# Side-chain changes in a minibinder against the Dictyoglomus ferric uptake regulatory protein

Target, the ferric uptake regulatory protein of Dictyoglomus: MQRETRQRRLIMEILSNSMDHPDALTVFRRAQDRKAKVSIGTVYRTLELLVKEGKALKFYDANAIARYDAKTEFHHHLICKVCGKVQDLDASLFKSEHMVKEIEEKTHFKNIEYHLTIYGICEECAKAGN

Starting design, a minibinder of 90 residues: MKKFKVILKFEDENGEEREEEFIASSPEEMEKLEDKAGEKLQPAAKSPVMQRFHQRVMEALLEVRDNYEDVDEDIVVEEGGNTLKIIPLN

Here is the predicted structure of the unmutated complex.
Amino acid sequence: MQRETRQRRLIMEILSNSMDHPDALTVFRRAQDRKAKVSIGTVYRTLELLVKEGKALKFYDANAIARYDAKTEFHHHLICKVCGKVQDLDASLFKSEHMVKEIEEKTHFKNIEYHLTIYGICEECAKAGN
Amino acid sequence: MKKFKVILKFEDENGEEREEEFIASSPEEMEKLEDKAGEKLQPAAKSPVMQRFHQRVMEALLEVRDNYEDVDEDIVVEEGGNTLKIIPLN
């Protein structure tokens, strides 16, 4: 209840201040750096709850390790298959209103939201011969 | 109430093979076991293989805790020679 709310707030704050899309172990280490008394199990449980509630996004990097993002607005992630770099795609830079409209027409679902994880080779790795 | 034997085999941070055995007799004990397993695996979780193993271990233990009375089959997680077994005892 009150402790659970405090732990939840801490983890959300860590996620919101983390621009590198941390995994659960990284979130745990950052909580320890703040002298917070949370277990690794609590971090995993809290992150799962935040994802289920739509308050965090979960995606997998090229090594199949779960990463977390407090930014739940319509956006996507580009992941380099070679170096693992993660780049956000702003909704204003990449939109597929045609895809959303087609889904709505075929399924009759409303209020379509999607989060793409797109794997490729970044410019730096491509120049290195990848 | 269901009881589980949990066997964790993993390569530690020094490259040595470790085997830990736990018994959980309640969801609360399973939660404590999650914390113990996480603590033992954390120092070894430096490679992608061990990070995936750590993640899959924590996810499996959480799933069992959340469905405590409904798990009737052995659960096995295997990653790079490391294993977790969750065995219903009753």

The target site combines a helical surface with nearby strands and loops. L25, F28, I40 and Y44 form a largely hydrophobic patch, bordered by S39 and the charged R45, E48 and K52, while K58, Y60 and the stretch from N63 to A66 offer both side chains and backbone. The binder's first helix lies against target F28, S39 and R45, and its second runs from target N63 across Y44 to E48.

All structures and outcomes here are computed predictions, with no binding measured. Each mutant is made from, and compared with, the best design so far, called the parent sequence.

## E34Q

Our model suggests that E34Q enhances recognition of the target. The glutamate, in the first helix, forms a salt bridge with target R45, whereas glutamine hydrogen-bonds to the arginine and rests against it. Binder H54 also gains contact with target I40. Since binder E31 and D35 already pair with R45, a neutral partner may suit it better than another acid. This mutant becomes the parent sequence.

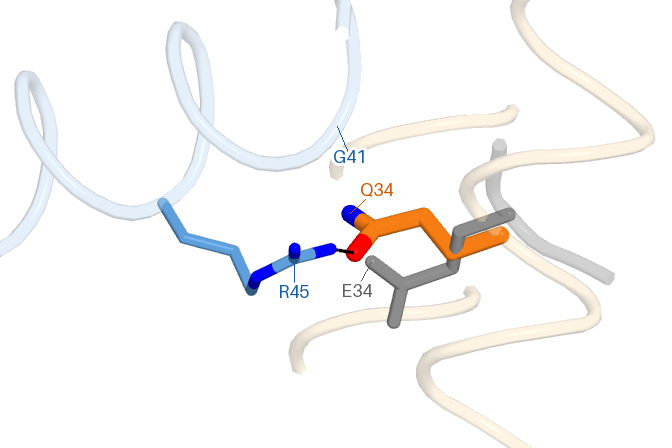
E34Q beside target G41 and R45, with the old side chain in gray, the new one in orange and target residues in blue. The close-ups each come from a single predicted structure, whose polar contacts are dashed; the text goes by what most predictions agree on, which may be fewer bonds.

## P48L

The binder with P48L is predicted to be comparable to the parent sequence. The proline, early in the second helix, touches target N63, and leucine extends this contact to I65. Binder R52 loses its packing against target A64, however, which may offset the gain. The change is set aside.

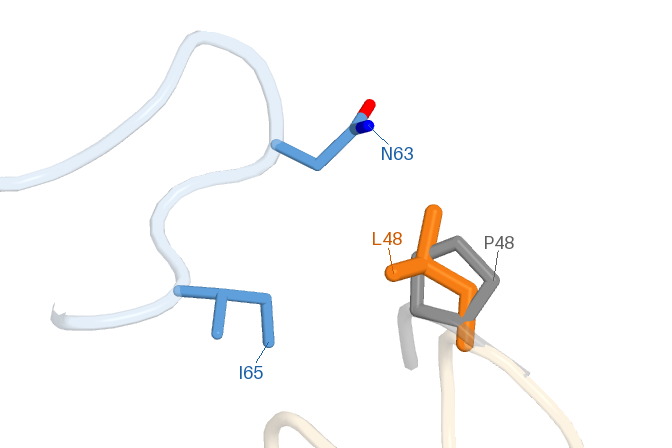
P48L with target N63 and I65.

## D35L and L62N

Together, D35L and L62N are predicted to hurt binding severely. In the parent sequence, D35 of the first helix hydrogen-bonds to target S39 and pairs with R45, while L62 of the second lies against target R45 and E48. The mutant cannot be placed reliably, so its contacts are unknown. Losing either the polar anchor or the nonpolar packing could be responsible, and neither change is kept.

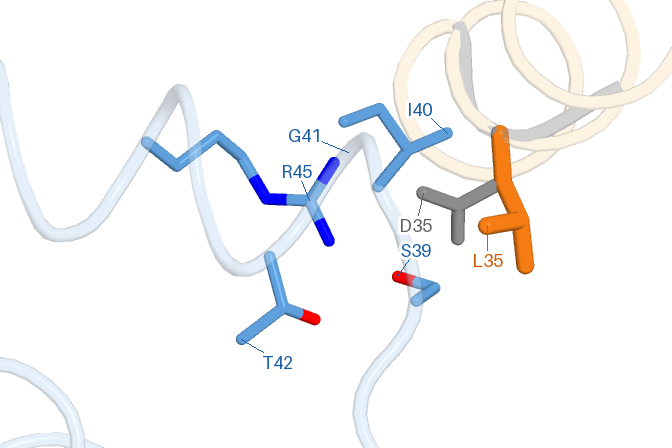
D35L, with the mutant superimposed on the earlier design's pose, beside target S39, I40, G41, T42 and R45.

## R65Q and D66Q

With R65Q and D66Q, the binder's modelled hold on the target is essentially unchanged. In the second helix, Q65 removes a positive charge near target R45 but finds no stable contact, and Q66 reduces a salt bridge with target K52 to a glancing touch. The lost repulsion and attraction may cancel, or both may matter little. The parent sequence stands.

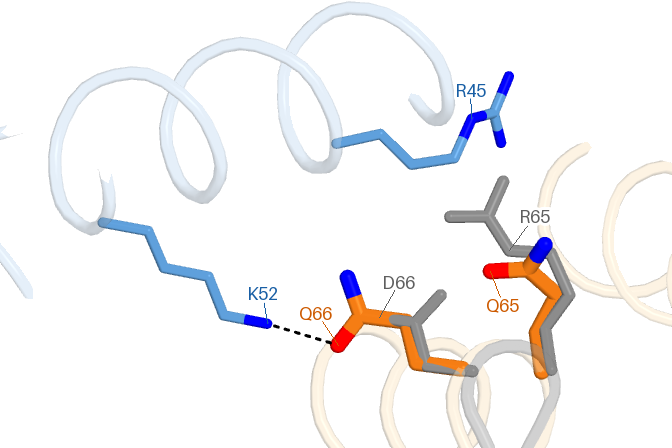
R65Q and D66Q with target R45 and K52.

## G38Y

Our model suggests that G38Y hinders recognition of the target. The glycine, in the first helix, only grazes target I40, whereas tyrosine lies against L25, F28 and I40. Binder Q34 gains contact with target G41 but loses its hydrogen bond to R45, and binder D35 loses its bonds to target S39 and R45. The ring may reach the hydrophobic patch at the cost of displacing this polar network. Glycine is retained.

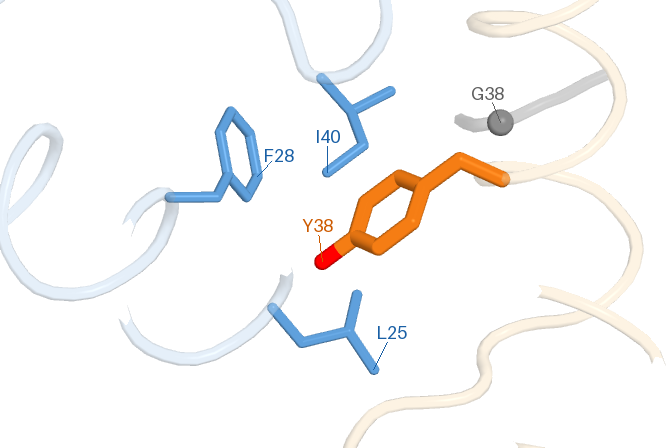
G38Y with target L25, F28 and I40.

## F22Y

The F22Y binder is a predicted hit on a par with the parent sequence. Position 22 lies in the binder's second strand, where neither ring makes lasting contact with the target. Binder H54 loses contact with target I40, apparently at little cost. The change is not carried forward.

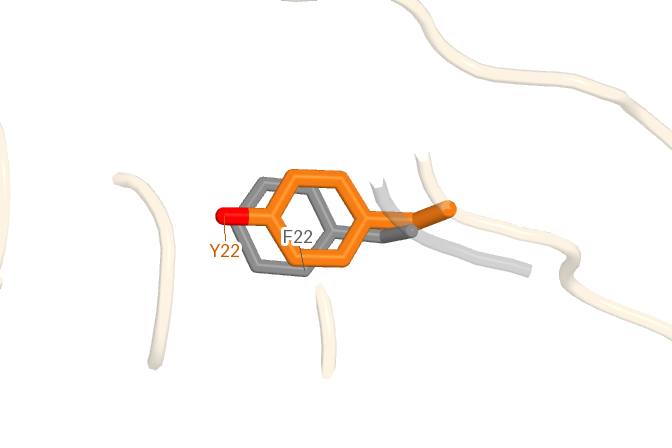
F22Y, with no target residue near enough to be drawn.

## Q42V and P48L

The combination of Q42V and P48L is expected to help binding. Q42, in the first helix, merely brushes target L25 and F28, while valine settles against F28 and I40. Binder L48 again adds contact with target I65 as binder R52 leaves target A64. Because P48L alone is neutral in the same background, the gain probably depends on valine, whose compact nonpolar side chain suits this patch. Both changes enter the parent sequence.

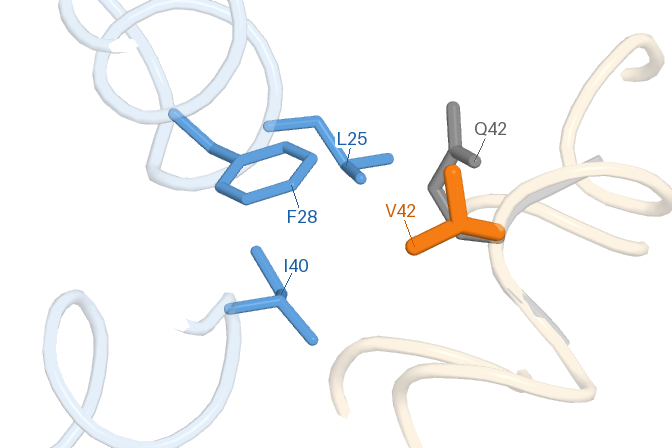
Q42V with target L25, F28 and I40.

## L62E and R65Q

In the mutant carrying L62E and R65Q, the computed hold on the target is far weaker. Binder L62 contacts target R45 and E48, but glutamate keeps only E48, placing acid beside acid. Binder Q65 sheds the like charge near target R45 and scarcely reaches it. Elsewhere, binder M58 loses target I40, and the backbone of binder A45 gains a hydrogen bond to target R29. The earlier tolerance of R65Q makes L62E the likelier cause, although it is not isolated. Both changes are discarded.

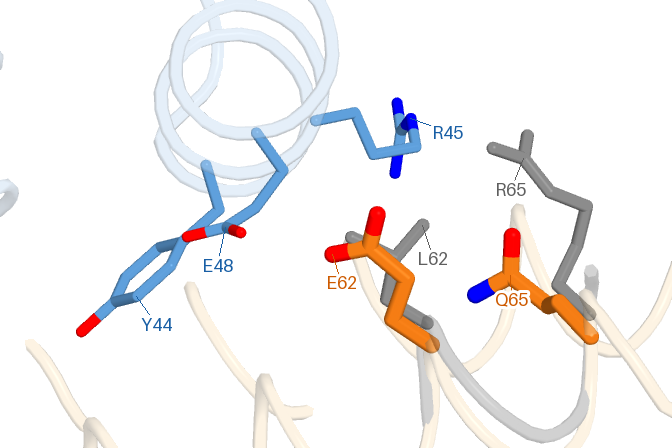
L62E and R65Q with target Y44, R45 and E48.

## M58W and D66Q

Our model suggests that M58W with D66Q hinders recognition. M58, midway along the second helix, rests on target I40 and Y44. Tryptophan instead covers G41, Y44 and R45 and hydrogen-bonds to E48, while binder position 66 has no stable contact before or after. Despite some gains elsewhere, binder E31 loses its packing against target R45, and binder Q34 and D35 lose their respective hydrogen bonds to R45 and S39. The bulky indole may crowd this network, and the parent sequence is retained.

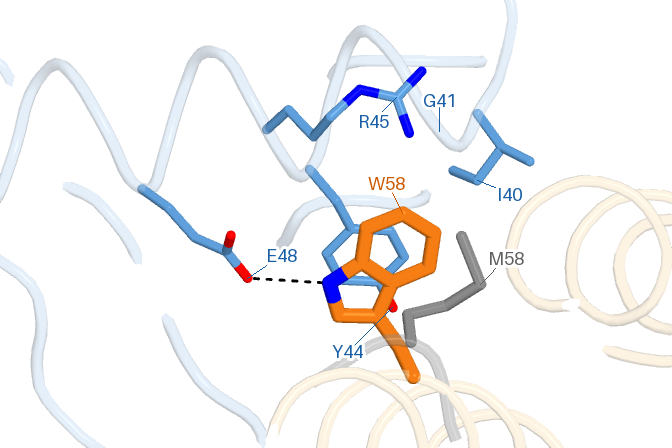
M58W with target I40, G41, Y44, R45 and E48.

## G38Y and M58L

The binder with G38Y and M58L is predicted to be a much weaker hit than the parent sequence. Tyrosine again spreads over target L25, F28 and I40, where glycine hardly reaches, and leucine keeps methionine's contact with Y44 but not I40. New contacts form with target G41 and Y44, yet binder Q34 and D35 lose their bonds to target R45, and binder V42 leaves target F28. This resembles the disturbance from G38Y alone, though the share due to M58L is unknown. Neither change is adopted.

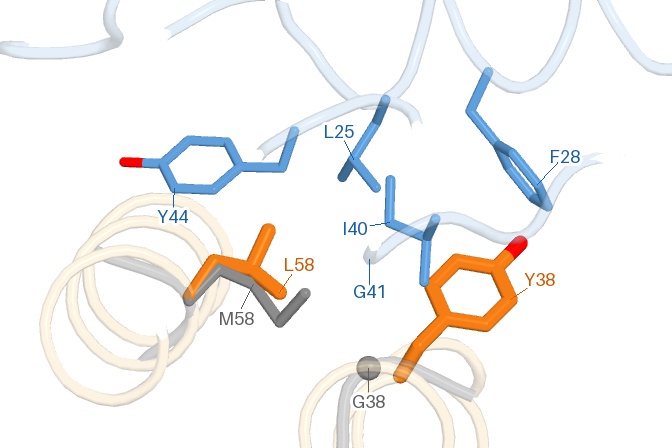
M58L and G38Y with target L25, F28, I40, G41 and Y44.

## D35S and M58I

The D35S and M58I changes greatly hurt predicted binding. No trustworthy arrangement of the complex emerges, so only the old contacts offer guidance. Serine lacks the charge with which binder D35 pairs with target R45, and branched isoleucine may fit target I40 and Y44 less readily than flexible methionine. The effects cannot be separated, and the parent sequence stays as it is.

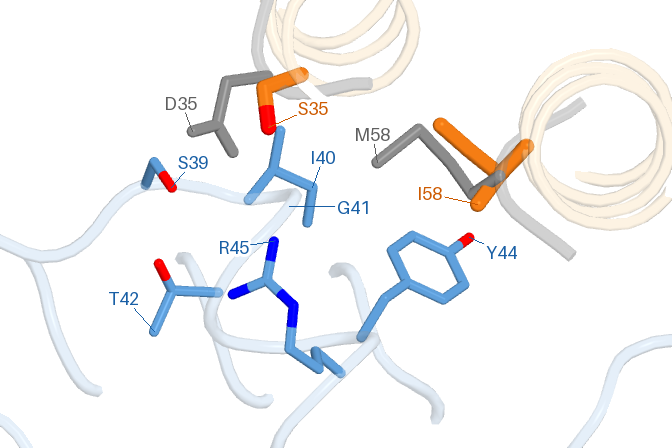
D35S and M58I with target S39, I40, G41, T42, Y44 and R45.

## L33T and H54L

In the mutant with L33T and H54L, the binder's predicted hold on the target is stronger. Position 33, in the first helix, makes no persistent target contact with either side chain. H54, in the second, touches target L25, I40 and Y44 and hydrogen-bonds to Y44, whereas leucine touches only L25. Binder V42 and Q51 now also meet L25, and binder Q55 meets Y44, although binder M58 loses I40. Leucine may allow closer nonpolar packing around target L25, but an indirect contribution from T33 cannot be excluded. Both changes join the parent sequence.

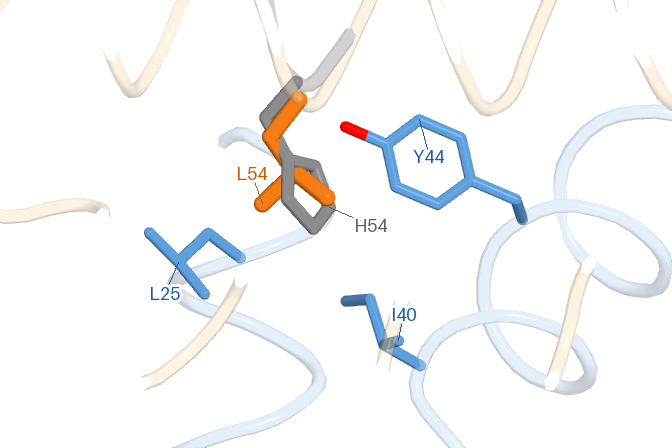
H54L with target L25, I40 and Y44.

## E31R and D35A

Our model suggests that E31R with D35A strongly hinders recognition. Arginine at binder position 31 still lies against target R45 but replaces a salt bridge with a like charge. Alanine gives up the bonds that binder D35 makes to target S39 and R45. The first helix thus probably repels a residue it previously attracted, and the pair is dropped.

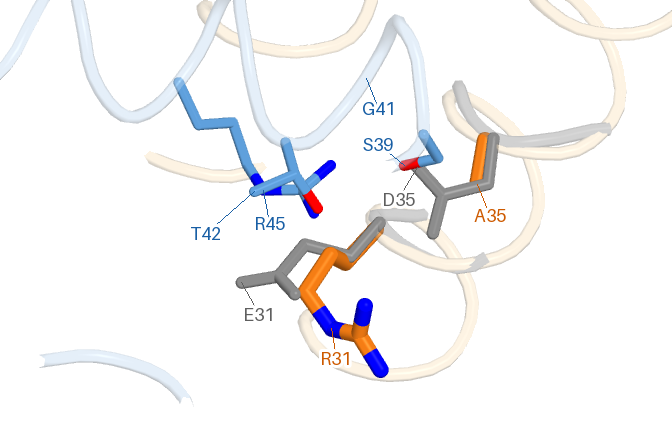
D35A and E31R with target S39, G41, T42 and R45.

## E31Q and M58S

The binder with E31Q and M58S is modelled as a weaker hit than the parent sequence. Q31 keeps the packing against target R45 without the salt bridge, and S58 still touches target Y44 but offers less nonpolar surface than methionine. Binder L54 gains contact with Y44, while binder E59 loses a hydrogen bond to target Y60. Either change could contribute, and neither is kept.

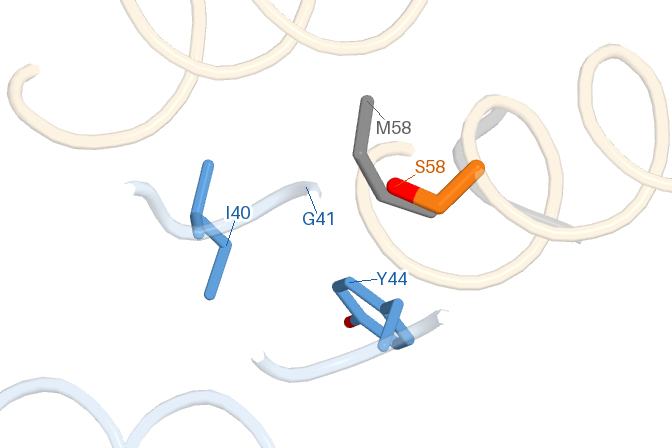
M58S with target I40, G41 and Y44.

## V42L

The V42L change is predicted to be neutral for binding. Valine contacts target L25, F28 and I40, whereas leucine retains only F28, and binder Q34 gains packing against target R45. A nonpolar contact with F28 may be sufficient here. Valine remains in the parent sequence.

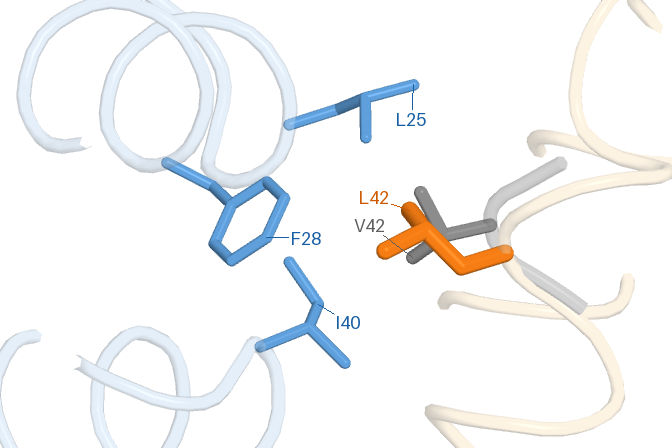
V42L with target L25, F28 and I40.

## R65E

In the R65E mutant, the computed hold on the target is about the same. Reversing the charge removes a possible repulsion from target R45, but the glutamate only skims that residue and forms no salt bridge. The position appears peripheral, and the change is not taken up.

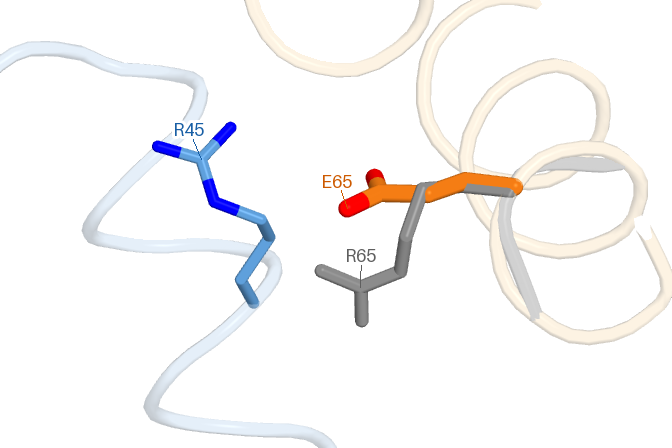
R65E with target R45.

## E31T

Our model suggests that E31T does not appreciably affect recognition. Threonine preserves the glutamate's packing against target R45 while losing its salt bridge. That charge pair therefore seems dispensable, perhaps because binder D35 still supplies one. The parent sequence keeps E31.

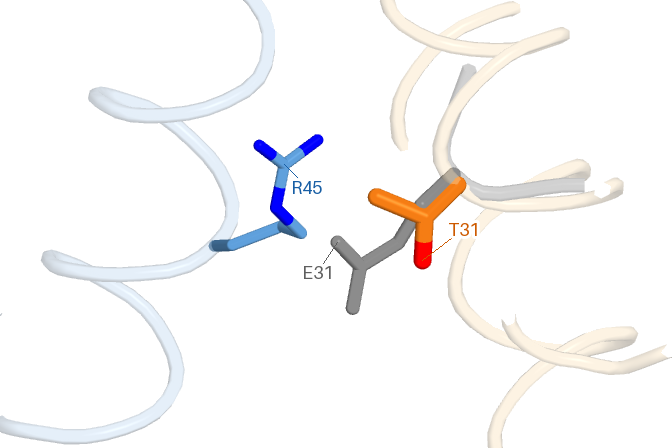
E31T with target R45.

## D66N

The binder with D66N is expected to be a hit comparable to the parent sequence. Asparagine loses the salt bridge to target K52 and makes no lasting contact in its place, while binder R65 no longer sits close to target R45. As with R65Q and D66Q, these edge interactions may be minor or may balance. The change is not retained.

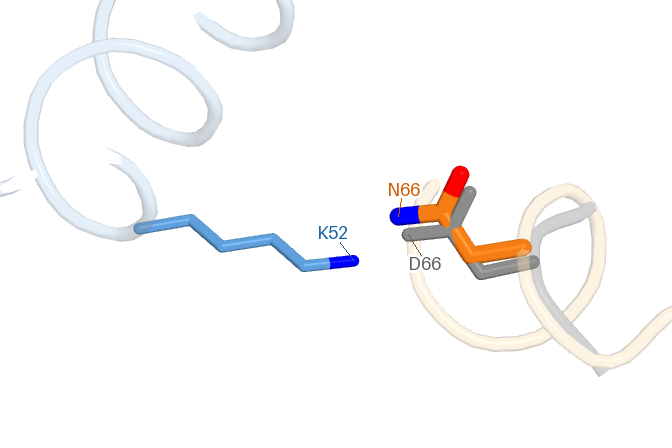
D66N with target K52.

## The final design and the preferences of the target

The best design overall carries L33T, E34Q, Q42V, P48L and H54L. Its predicted binding is far better than that of the starting design, and its interface is modelled with confidence.

Final sequence: MKKFKVILKFEDENGEEREEEFIASSPEEMEKTQDKAGEKLVPAAKSLVMQRFLQRVMEALLEVRDNYEDVDEDIVVEEGGNTLKIIPLN

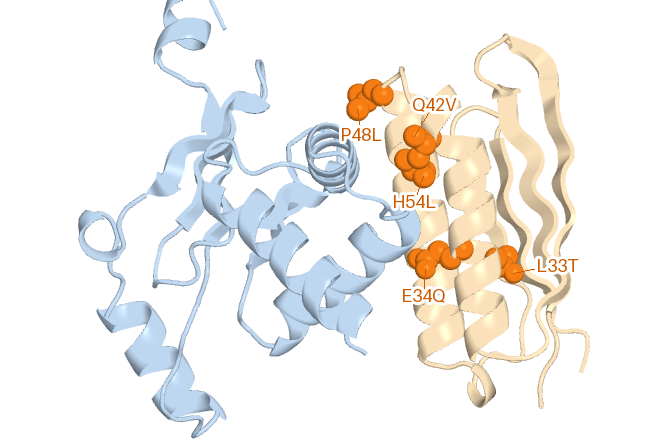
The whole final complex, with the target in pale blue, the binder in pale orange and side chains that differ from the start as orange spheres.

The predictions favor a polar network around target S39 and R45, with aspartate at binder position 35 and neutral glutamine at 34. Every mutant replacing D35 fares far worse, although each carries a second change. Binder position 31 can do without its charge, as threonine shows.

Against target L25, F28, I40 and Y44, they favor nonpolar binder side chains of modest size: valine or leucine at 42, methionine at 58, and leucine at 54, the last assessed only alongside T33. Leucine at 62 suits the nonpolar portions of target R45 and E48, though the evidence at 58 and 62 also comes from paired changes. Binder R52 and Q55 hydrogen-bond to the target backbone at N63, A64 and A66, and binder E59 engages target K58 and Y60, but alternatives at these positions are untested. Binder positions 22, 48, 65 and 66 appear more permissive.

The predictions argue against bulky rings at binder positions 38 and 58, polar replacements at 62, and stripping the first helix of the acids that face target R45. Added hydrophobic contact appears to help only when the polar network around S39 and R45 is preserved.